# Tuning an antibody against a NifU-domain protein

The target is NIF system FeS cluster assembly NifU C-terminal domain-containing protein, from Thermoplasmata.

Target sequence: MIKRIVEEFNKYRSPEAVTKLVSFDGNSIVVEFMGCFCHTCGVYDYVDDFRIMLEDAGIKTVVEKIKEVDNGLSAVFVVK

Starting antibody Fv, with heavy (HC) and light (LC) chains each numbered sequentially: VH: EVQLVESGGGLVQPGGSLRLSCAASEFTLSNYRMSWVRQAPGKGLEWVSVITRRGRTYYADSVKGRFTISRDNSKNTLYLQMNSLRAEDTGVYYCARQEKFYLGYWGQGTLVTVSS VL: DIQMTQSPSSLSASVGDRVTITCQASQDIRFPFNWYQQKPGKAPKLLIFDASKLHTGVPSRFSASGSGTDFTFTISSLQPEDIATYYCHQDGLHTQTFGQGTRLEIK

In silico complex, binder last:
């Protein structure tokens, strides 16, 4: 299910924003967001878009953590 | 150069309402997350509200249910509707443009005084 | 729900002094962390973003570091124009938090 959400996200937002599923242990979903780093790209909005896509698929989450990585950011979504 | 100009502050009675405006120039306001931040006289900064690029809104607990952030993209203007005002809402209100990880551009602020 | 407490709340120092301000969070910082300067009667201005990165045009005498709950802001050699209040800040996805501020005076 989550891999399908990653594919759907990327289908409509690549190459500006591309996600990769890093891990899922049943409770924590770790996703890397890569792509445009300009201040006008609104990288937080892409993280929130992904959260909403999870919610629309029946997976309610909270964004637990965001940190910068080399060419993007890492976000941790925790299942409620 | 990027500019943000707040207006609409003034003196109001407790329980009253005000609408603050923030006129943006040299950028398209709807391409950025925009926040309101306030500062009581002699006190620190307190974040109030944000509107995202997609139009989603979030609020500090202290103002939730009383304040509404909005924008008019045709006027390139951000608003803060403040209802049920209390003495603790007194302060200078800044609008600020969200950069990637920080608030990079700030207006000069508009003073709101809630006093009988 | 995160609280950030700056120390000291105010200080006086001489030109040329090394000044250190700390910010302690009530729980681990989970979002990008920043420092702002606010001169009297002016809007705040970003100095340092993402814990340690200097914003464009900020003098190299300013630096910062930290992680987890403990963050430090330093002015290596205090200048007269550094009279201001300094704020730490966590920039969250939906909500944001500022420290209470540290007022810095010369003398």
């Amino acid at each position: 299910m989550i891999k399908r959400i990653v594919e759907e996200f990327n289908k409509y937002r690549s190459p500006e924003a591309v996600t990769k599923l890093v891990s899922f242990d049943g409770n924590s979903i770790v996703v890397e967001f890569m792509g445009c780093f300009c201040h006008t790209c609104g990288v937080y909005d892409y993280v929130d878009d992904f959260r909403i896509m999870l919610e629309d698929a029946g997976i309610k989450t909270v964004v637990e953590k965001i940190k910068e990585v080399d060419n993007g950011l890492s976000a941790v979504f925790v299942v409620k | 150069e990027v500019q943000l100009v707040e207006s609409g502050g003034g003196l109001v009675q407790p329980g009253g309402s005000l609408r603050l405006s923030c006129a943006a120039s040299e950028f398209t306001l709807s391409n950025y997350r925009m926040s309101w931040v306030r500062q009581a006289p002699g006190k620190g900064l307190e974040w109030v509200s944000v509107i995202t690029r997609r139009g989603r809104t979030y609020y500090a607990d202290s103002v939730k249910g009383r304040f509404t952030i909005s924008r008019d993209n045709s006027k390139n203007t951000l608003y803060l509707q403040m209802n049920s005002l209390r003495a603790e809402d007194t302060g200078v209100y800044y609008c600020a443009r969200q950069e990637k990880f920080y608030l990079g551009y700030w207006g000069q602020g508009t003073l709101v005084t809630v006093s009988s | 729900d995160i609280q950030m407490t700056q120390s000291p709340s105010s200080l006086s120092a001489s030109v040329g002094d090394r000044v250190t301000i700390t910010c302690q969070a009530s729980q681990d910082i989970r979002f990008p962390f920043n420092w702002y300067q606010q001169k009297p009667g002016k809007a705040p201005k970003l100095l340092i973003f993402d814990a340690s990165k200097l914003h464009t045009g900020v003098p190299s005498r300013f630096s910062a570091s930290g992680s987890g709950t403990d963050f430090t802001f330093t002015i290596s050699s205090l200048q007269p124009e550094d009279i201001a209040t300094y704020y730490c800040h966590q920039d969250g996805l939906h909500t944001q938090t500022f420290g209470q501020g540290t007022r810095l005076e010369i003398k």

All structures here are computed, so every effect on binding is a prediction rather than a measurement.

## 1. HC Y32F

HC Y32F leaves predicted binding essentially unchanged. HC Tyr32 rests against target Thr40, while phenylalanine, the same ring without the hydroxyl, meets neighboring Cys41 in a target loop. The hydroxyl therefore seems dispensable. The starting design remains the reference, the best design so far, on which each mutant is built and against which it is judged.

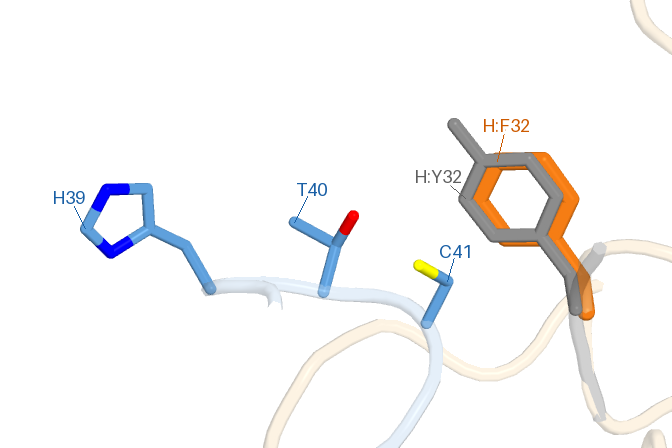
HC Y32F near target His39, Thr40 and Cys41, with the old side chain gray, the new one orange and target residues blue. Dashes in these pictures mark polar contacts in a single prediction; the description keeps to bonds found in a majority of the models.

## 2. LC R30E

With LC R30E, the antibody is predicted to bind about as well as before. LC Arg30 forms a salt bridge with target Glu64, whereas glutamate pairs with adjacent Lys65. Both keep a backbone hydrogen bond to target Ile66. This strand offers a partner for either charge, which may explain the tolerance. The reference stays.

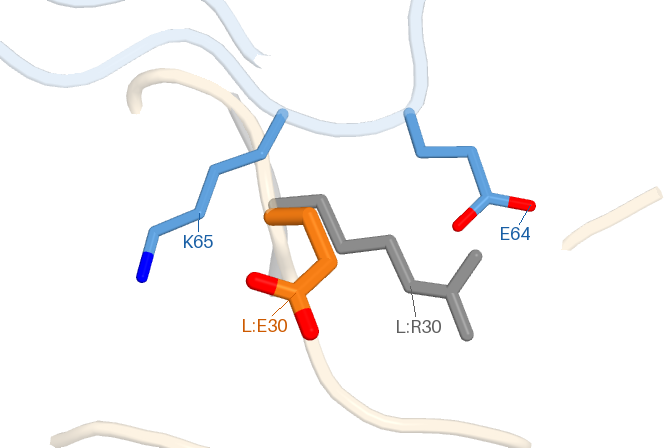
LC R30E beside target Glu64 and Lys65.

## 3. HC K100F and LC D50M

Combining HC K100F with LC D50M has little effect on predicted binding. HC residue 100 trades target Val43 for Phe37. LC Met50 lies against target Glu68, removing the like-charge pairing of LC Asp50. Nearby, HC Phe101 leaves target Glu68 for Val43 and Leu73, and LC Pro32 meets target Tyr44. These added nonpolar contacts bring no clear advantage, and neither replacement is kept.

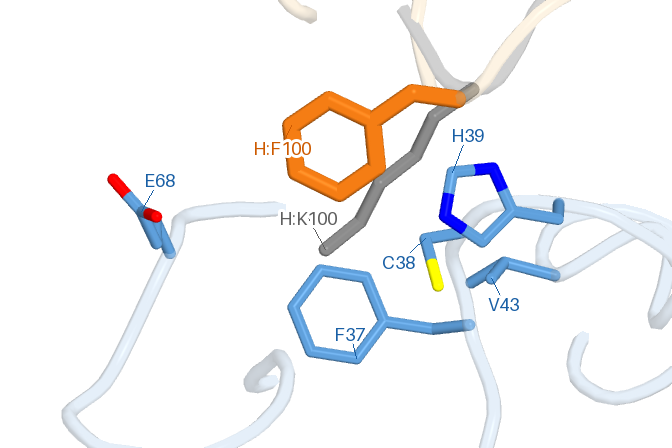
HC K100F with target Phe37, His39, Val43 and Glu68.

## 4. LC R30Y and LC P32F

LC R30Y with LC P32F is predicted to diminish binding severely. In the reference, LC Arg30 bonds to the target strand, while LC Pro32 only grazes target Tyr44 and Ile66. The mutant cannot be placed reliably, so its contacts are unknown. Exchanging a rigid proline and adding bulky rings might distort the loop, but neither replacement can be blamed alone. Both are dropped.

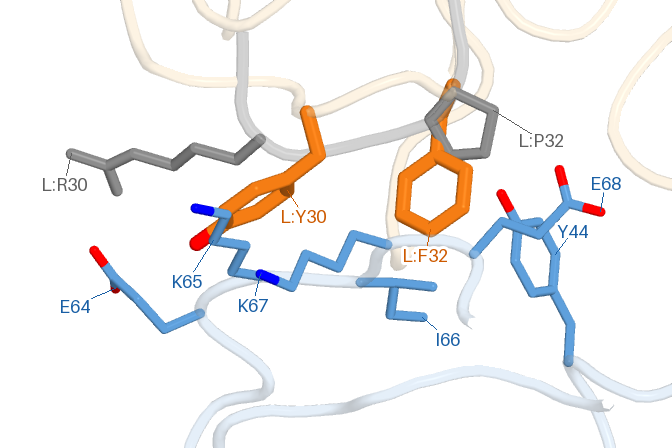
LC R30Y and LC P32F, overlaid on the reference pose, with target Tyr44 and Glu64 through Glu68.

## 5. HC Y58M and LC L93E

For HC Y58M plus LC L93E, predicted binding is weaker. HC Tyr58 normally hydrogen-bonds to target Asp48, and LC Leu93 nestles among target Tyr44, Val47, Val63 and Ile66. The mutant's placement is uncertain, but methionine lacks the bonding hydroxyl, and glutamate would bring charge into a hydrophobic patch. Either could be costly, and the reference stands.

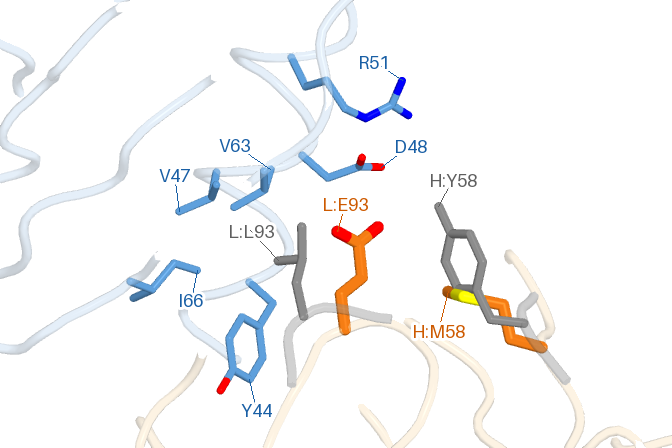
LC L93E and HC Y58M with target Tyr44, Val47, Asp48, Val63 and Ile66.

## 6. HC K100N and LC L93W

HC K100N with LC L93W is predicted neither to stabilize nor to destabilize the complex appreciably. HC Asn100 retains the lysine's contact with target Val43. LC Trp93 covers the leucine's patch, reaches target Asp48 and adds a backbone hydrogen bond with target Tyr44. Losses elsewhere, including the salt bridge from HC Arg33 to target Asp45, may offset these gains. The patch appears to accept a larger hydrophobic residue, but neither replacement is adopted.

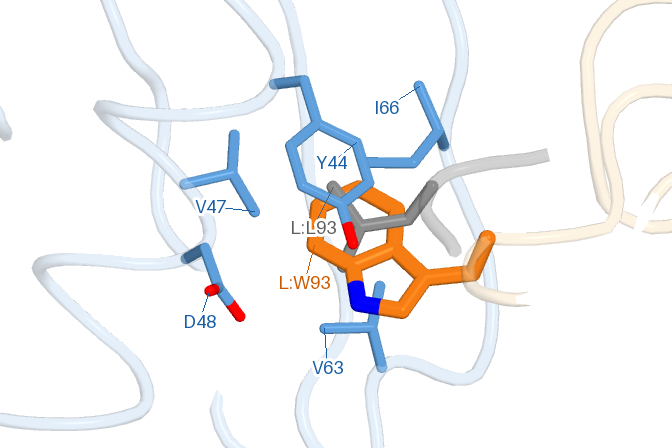
LC L93W among target Tyr44, Val47, Asp48, Val63 and Ile66.

## 7. HC F101H

The HC F101H mutant is predicted to bind worse. HC Phe101 lies against target Tyr44 and Glu68, but histidine keeps only Tyr44, and neighboring HC Lys100 shifts from target Val43 to His39. The smaller, more polar ring probably covers this surface less well, so phenylalanine stays.

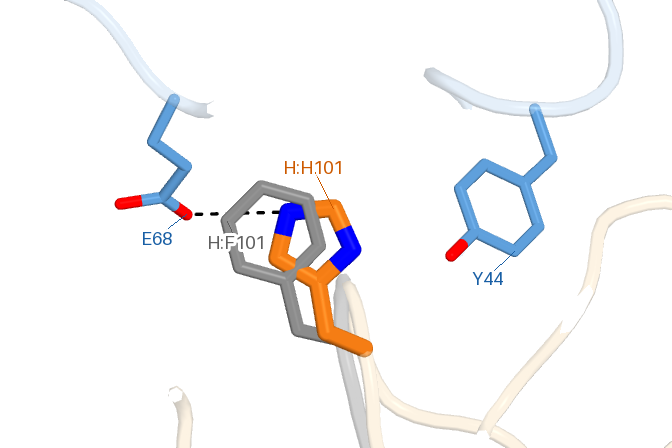
HC F101H with target Tyr44 and Glu68.

## 8. HC Y102L

HC Y102L is predicted to destabilize the complex. Neither side chain touches the target consistently, and HC Phe101 actually gains contacts with target Ile66 and Leu73, so the contacts do not explain the result. HC Tyr102 may support the shape of its loop, and it is retained.

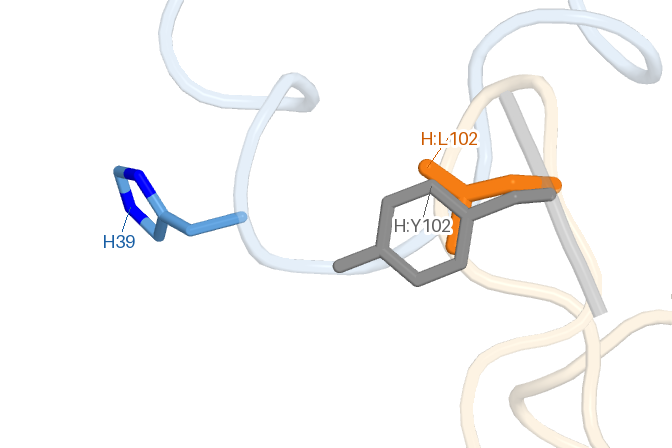
HC Y102L shown with target His39.

## 9. HC Y102W and LC L93Q

When HC Y102W is paired with LC L93Q, predicted binding is much weaker. No dependable arrangement of the complex emerges. Polar glutamine may suit the hydrophobic surroundings of LC Leu93 poorly, while HC Tyr102 has already appeared sensitive despite lacking a lasting target contact. Their effects cannot be separated, and both replacements are discarded.

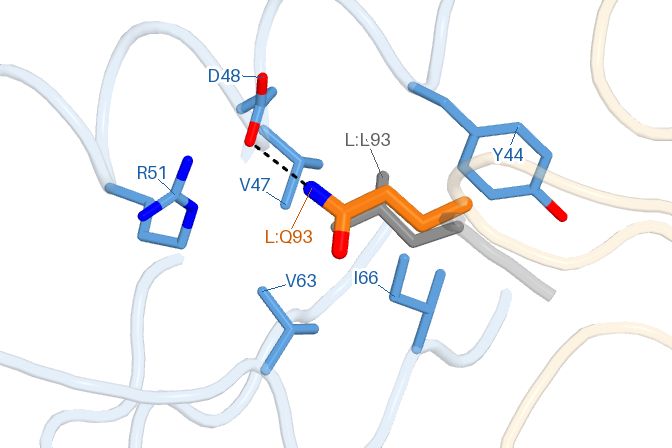
LC L93Q with target Tyr44, Val47, Val63 and Ile66.

## 10. HC Y32L and LC R30V

Together, HC Y32L and LC R30V are predicted to diminish binding. HC Leu32 still touches target Thr40. LC Val30 keeps the target Lys65 contact and the backbone bond to Ile66 but loses Glu64, while HC Arg53 trades target Gly42 for Tyr46. The cost might lie in losing the aromatic ring or in setting a branched, nonpolar valine beside charged residues. The reference is unchanged.

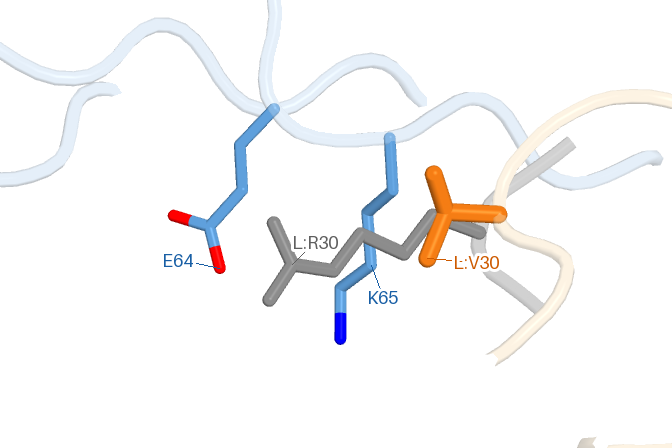
LC R30V beside target Glu64 and Lys65.

## 11. HC R54W and LC L93A

The mutant carrying HC R54W and LC L93A is predicted to bind far worse. HC Arg54 sits near the like charge of target Arg13 but forms a salt bridge with target Asp49, which tryptophan cannot make. Alanine would also leave much of the LC Leu93 patch uncovered. These remain inferences, because the mutant's position on the target is unresolved. Neither replacement goes forward.

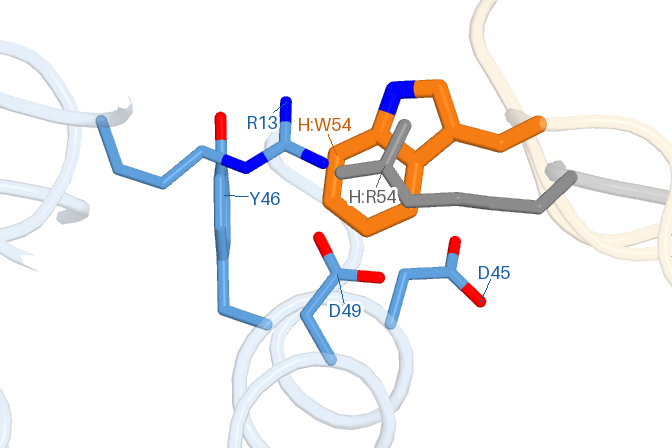
HC R54W with target Arg13, Asp45, Tyr46 and Asp49.

## 12. HC R53L and LC R30N

HC R53L with LC R30N is predicted to boost binding. HC Leu53 gives up the salt bridge to target Asp45 but still leans on Gly42 and Asp45 and keeps the backbone hydrogen bond. LC Asn30 loses target Glu64 while preserving the Lys65 contact and the backbone bond to Ile66. HC Arg54 now also touches target Asp45.

Neither lost salt bridge seems essential, perhaps because pairing charges barely repays the cost of stripping away their water. Which replacement helps is unclear, and both enter the new reference.

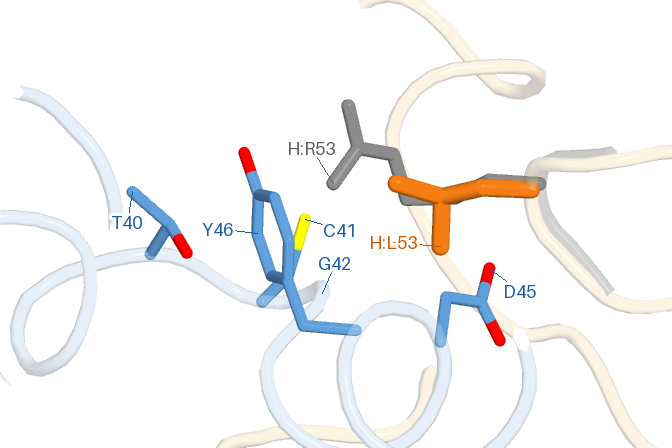
HC R53L near target Cys41, Gly42, Asp45 and Tyr46.

## 13. HC T52D and LC T95D

With HC T52D and LC T95D added, predicted binding is stronger. HC Thr52 only brushes target Asp45, whereas aspartate presses against it, close to the negative charges of both Asp45 and Asp48. LC residue 95 has no persistent target contact in either form. These direct contacts do not explain the gain.

The benefit may be indirect: HC Arg56 gains a hydrogen bond to the target Asp45 backbone and LC His94 meets target Arg51, although HC Arg54 loses target Asp45 and LC Leu93 loses target Val47. Both replacements join the reference.

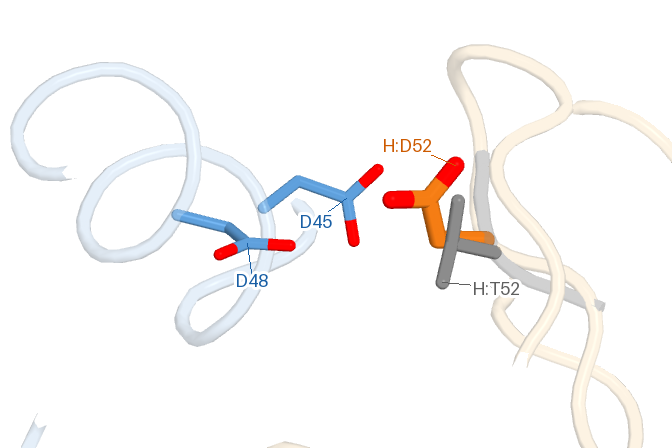
HC T52D beside target Asp45 and Asp48.

## 14. LC D91L

LC D91L is predicted to stabilize the complex. Both aspartate and leucine rest against target Tyr44 and make a backbone hydrogen bond with it, so no new contact accounts for the difference. Leucine plausibly makes a better neighbor for the aromatic ring and avoids the cost of partly burying a charge. This mutant becomes the reference.

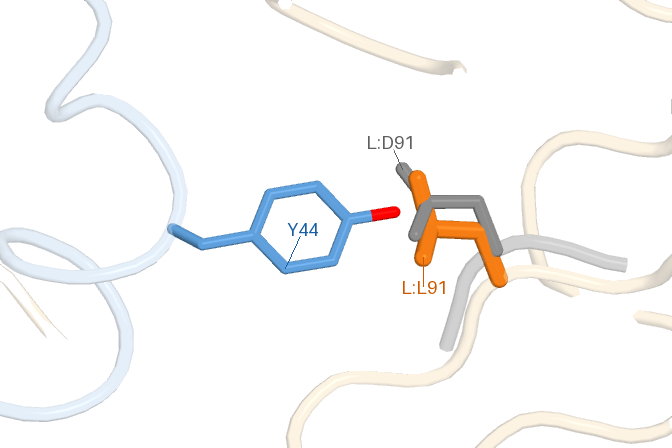
LC D91L next to target Tyr44.

## 15. HC D52Y and HC Y58F

HC D52Y combined with HC Y58F is predicted to diminish binding sharply. HC Tyr52 removes the like-charge pairing and touches target Tyr44 and Asp45, but HC Arg33 loses its salt bridge to Asp45. HC Phe58, lacking a hydroxyl, forfeits the hydrogen bond to target Asp48. These polar losses may outweigh new contacts with target Cys41 and Val47, though each replacement's share is unknown. Neither is kept.

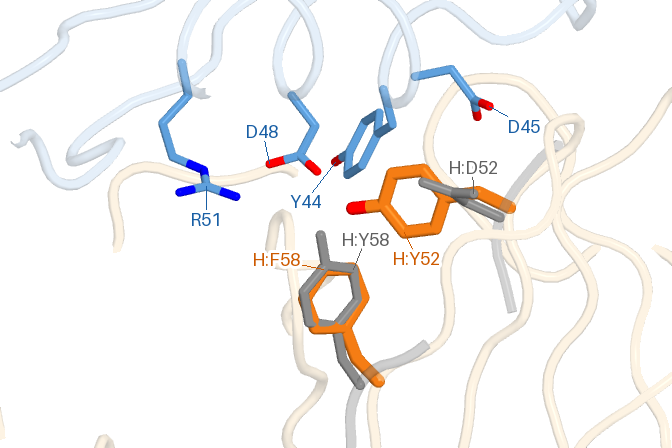
HC D52Y and HC Y58F with target Tyr44, Asp45, Asp48 and Arg51.

## What this target wants from a binder

The best design carries HC T52D, HC R53L, LC R30N, LC D91L and LC T95D. It is predicted to bind far better than the starting antibody, and its interface is modeled with confidence.

Final sequence: VH: EVQLVESGGGLVQPGGSLRLSCAASEFTLSNYRMSWVRQAPGKGLEWVSVIDLRGRTYYADSVKGRFTISRDNSKNTLYLQMNSLRAEDTGVYYCARQEKFYLGYWGQGTLVTVSS VL: DIQMTQSPSSLSASVGDRVTITCQASQDINFPFNWYQQKPGKAPKLLIFDASKLHTGVPSRFSASGSGTDFTFTISSLQPEDIATYYCHQLGLHDQTFGQGTRLEIK

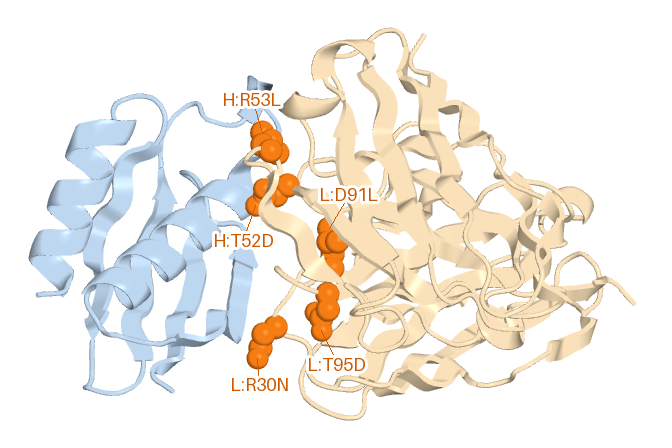
The whole final complex, with the target pale blue, the binder pale orange and side chains that differ from the start as orange spheres.

The predictions favor hydrophobic side chains around target Tyr44, where helix meets strand: leucine at LC 91, phenylalanine at HC 101, and leucine or tryptophan at LC 93. For the helix's acidic Asp45, Asp48 and Asp49, they favor keeping salt bridges from HC Arg33, Arg54 and Arg56, and hydrogen bonds from HC Tyr58 and LC His94, although none of these is tested alone.

Charge matching is an incomplete guide. HC Leu53 and HC Asp52 both belong to favored pairs of replacements despite facing that acidic surface. At LC 30, the backbone bond to target Ile66 persists across several side chains, and a polar residue of either charge or none appears acceptable.

The predictions argue against histidine at HC 101 and against replacing HC Tyr102. Less certainly, because the evidence comes from paired replacements, they disfavor a small or polar residue at LC 93, losing the hydroxyl of HC Tyr58, and bulky rings at HC 52, HC 54, LC 30 or LC 32.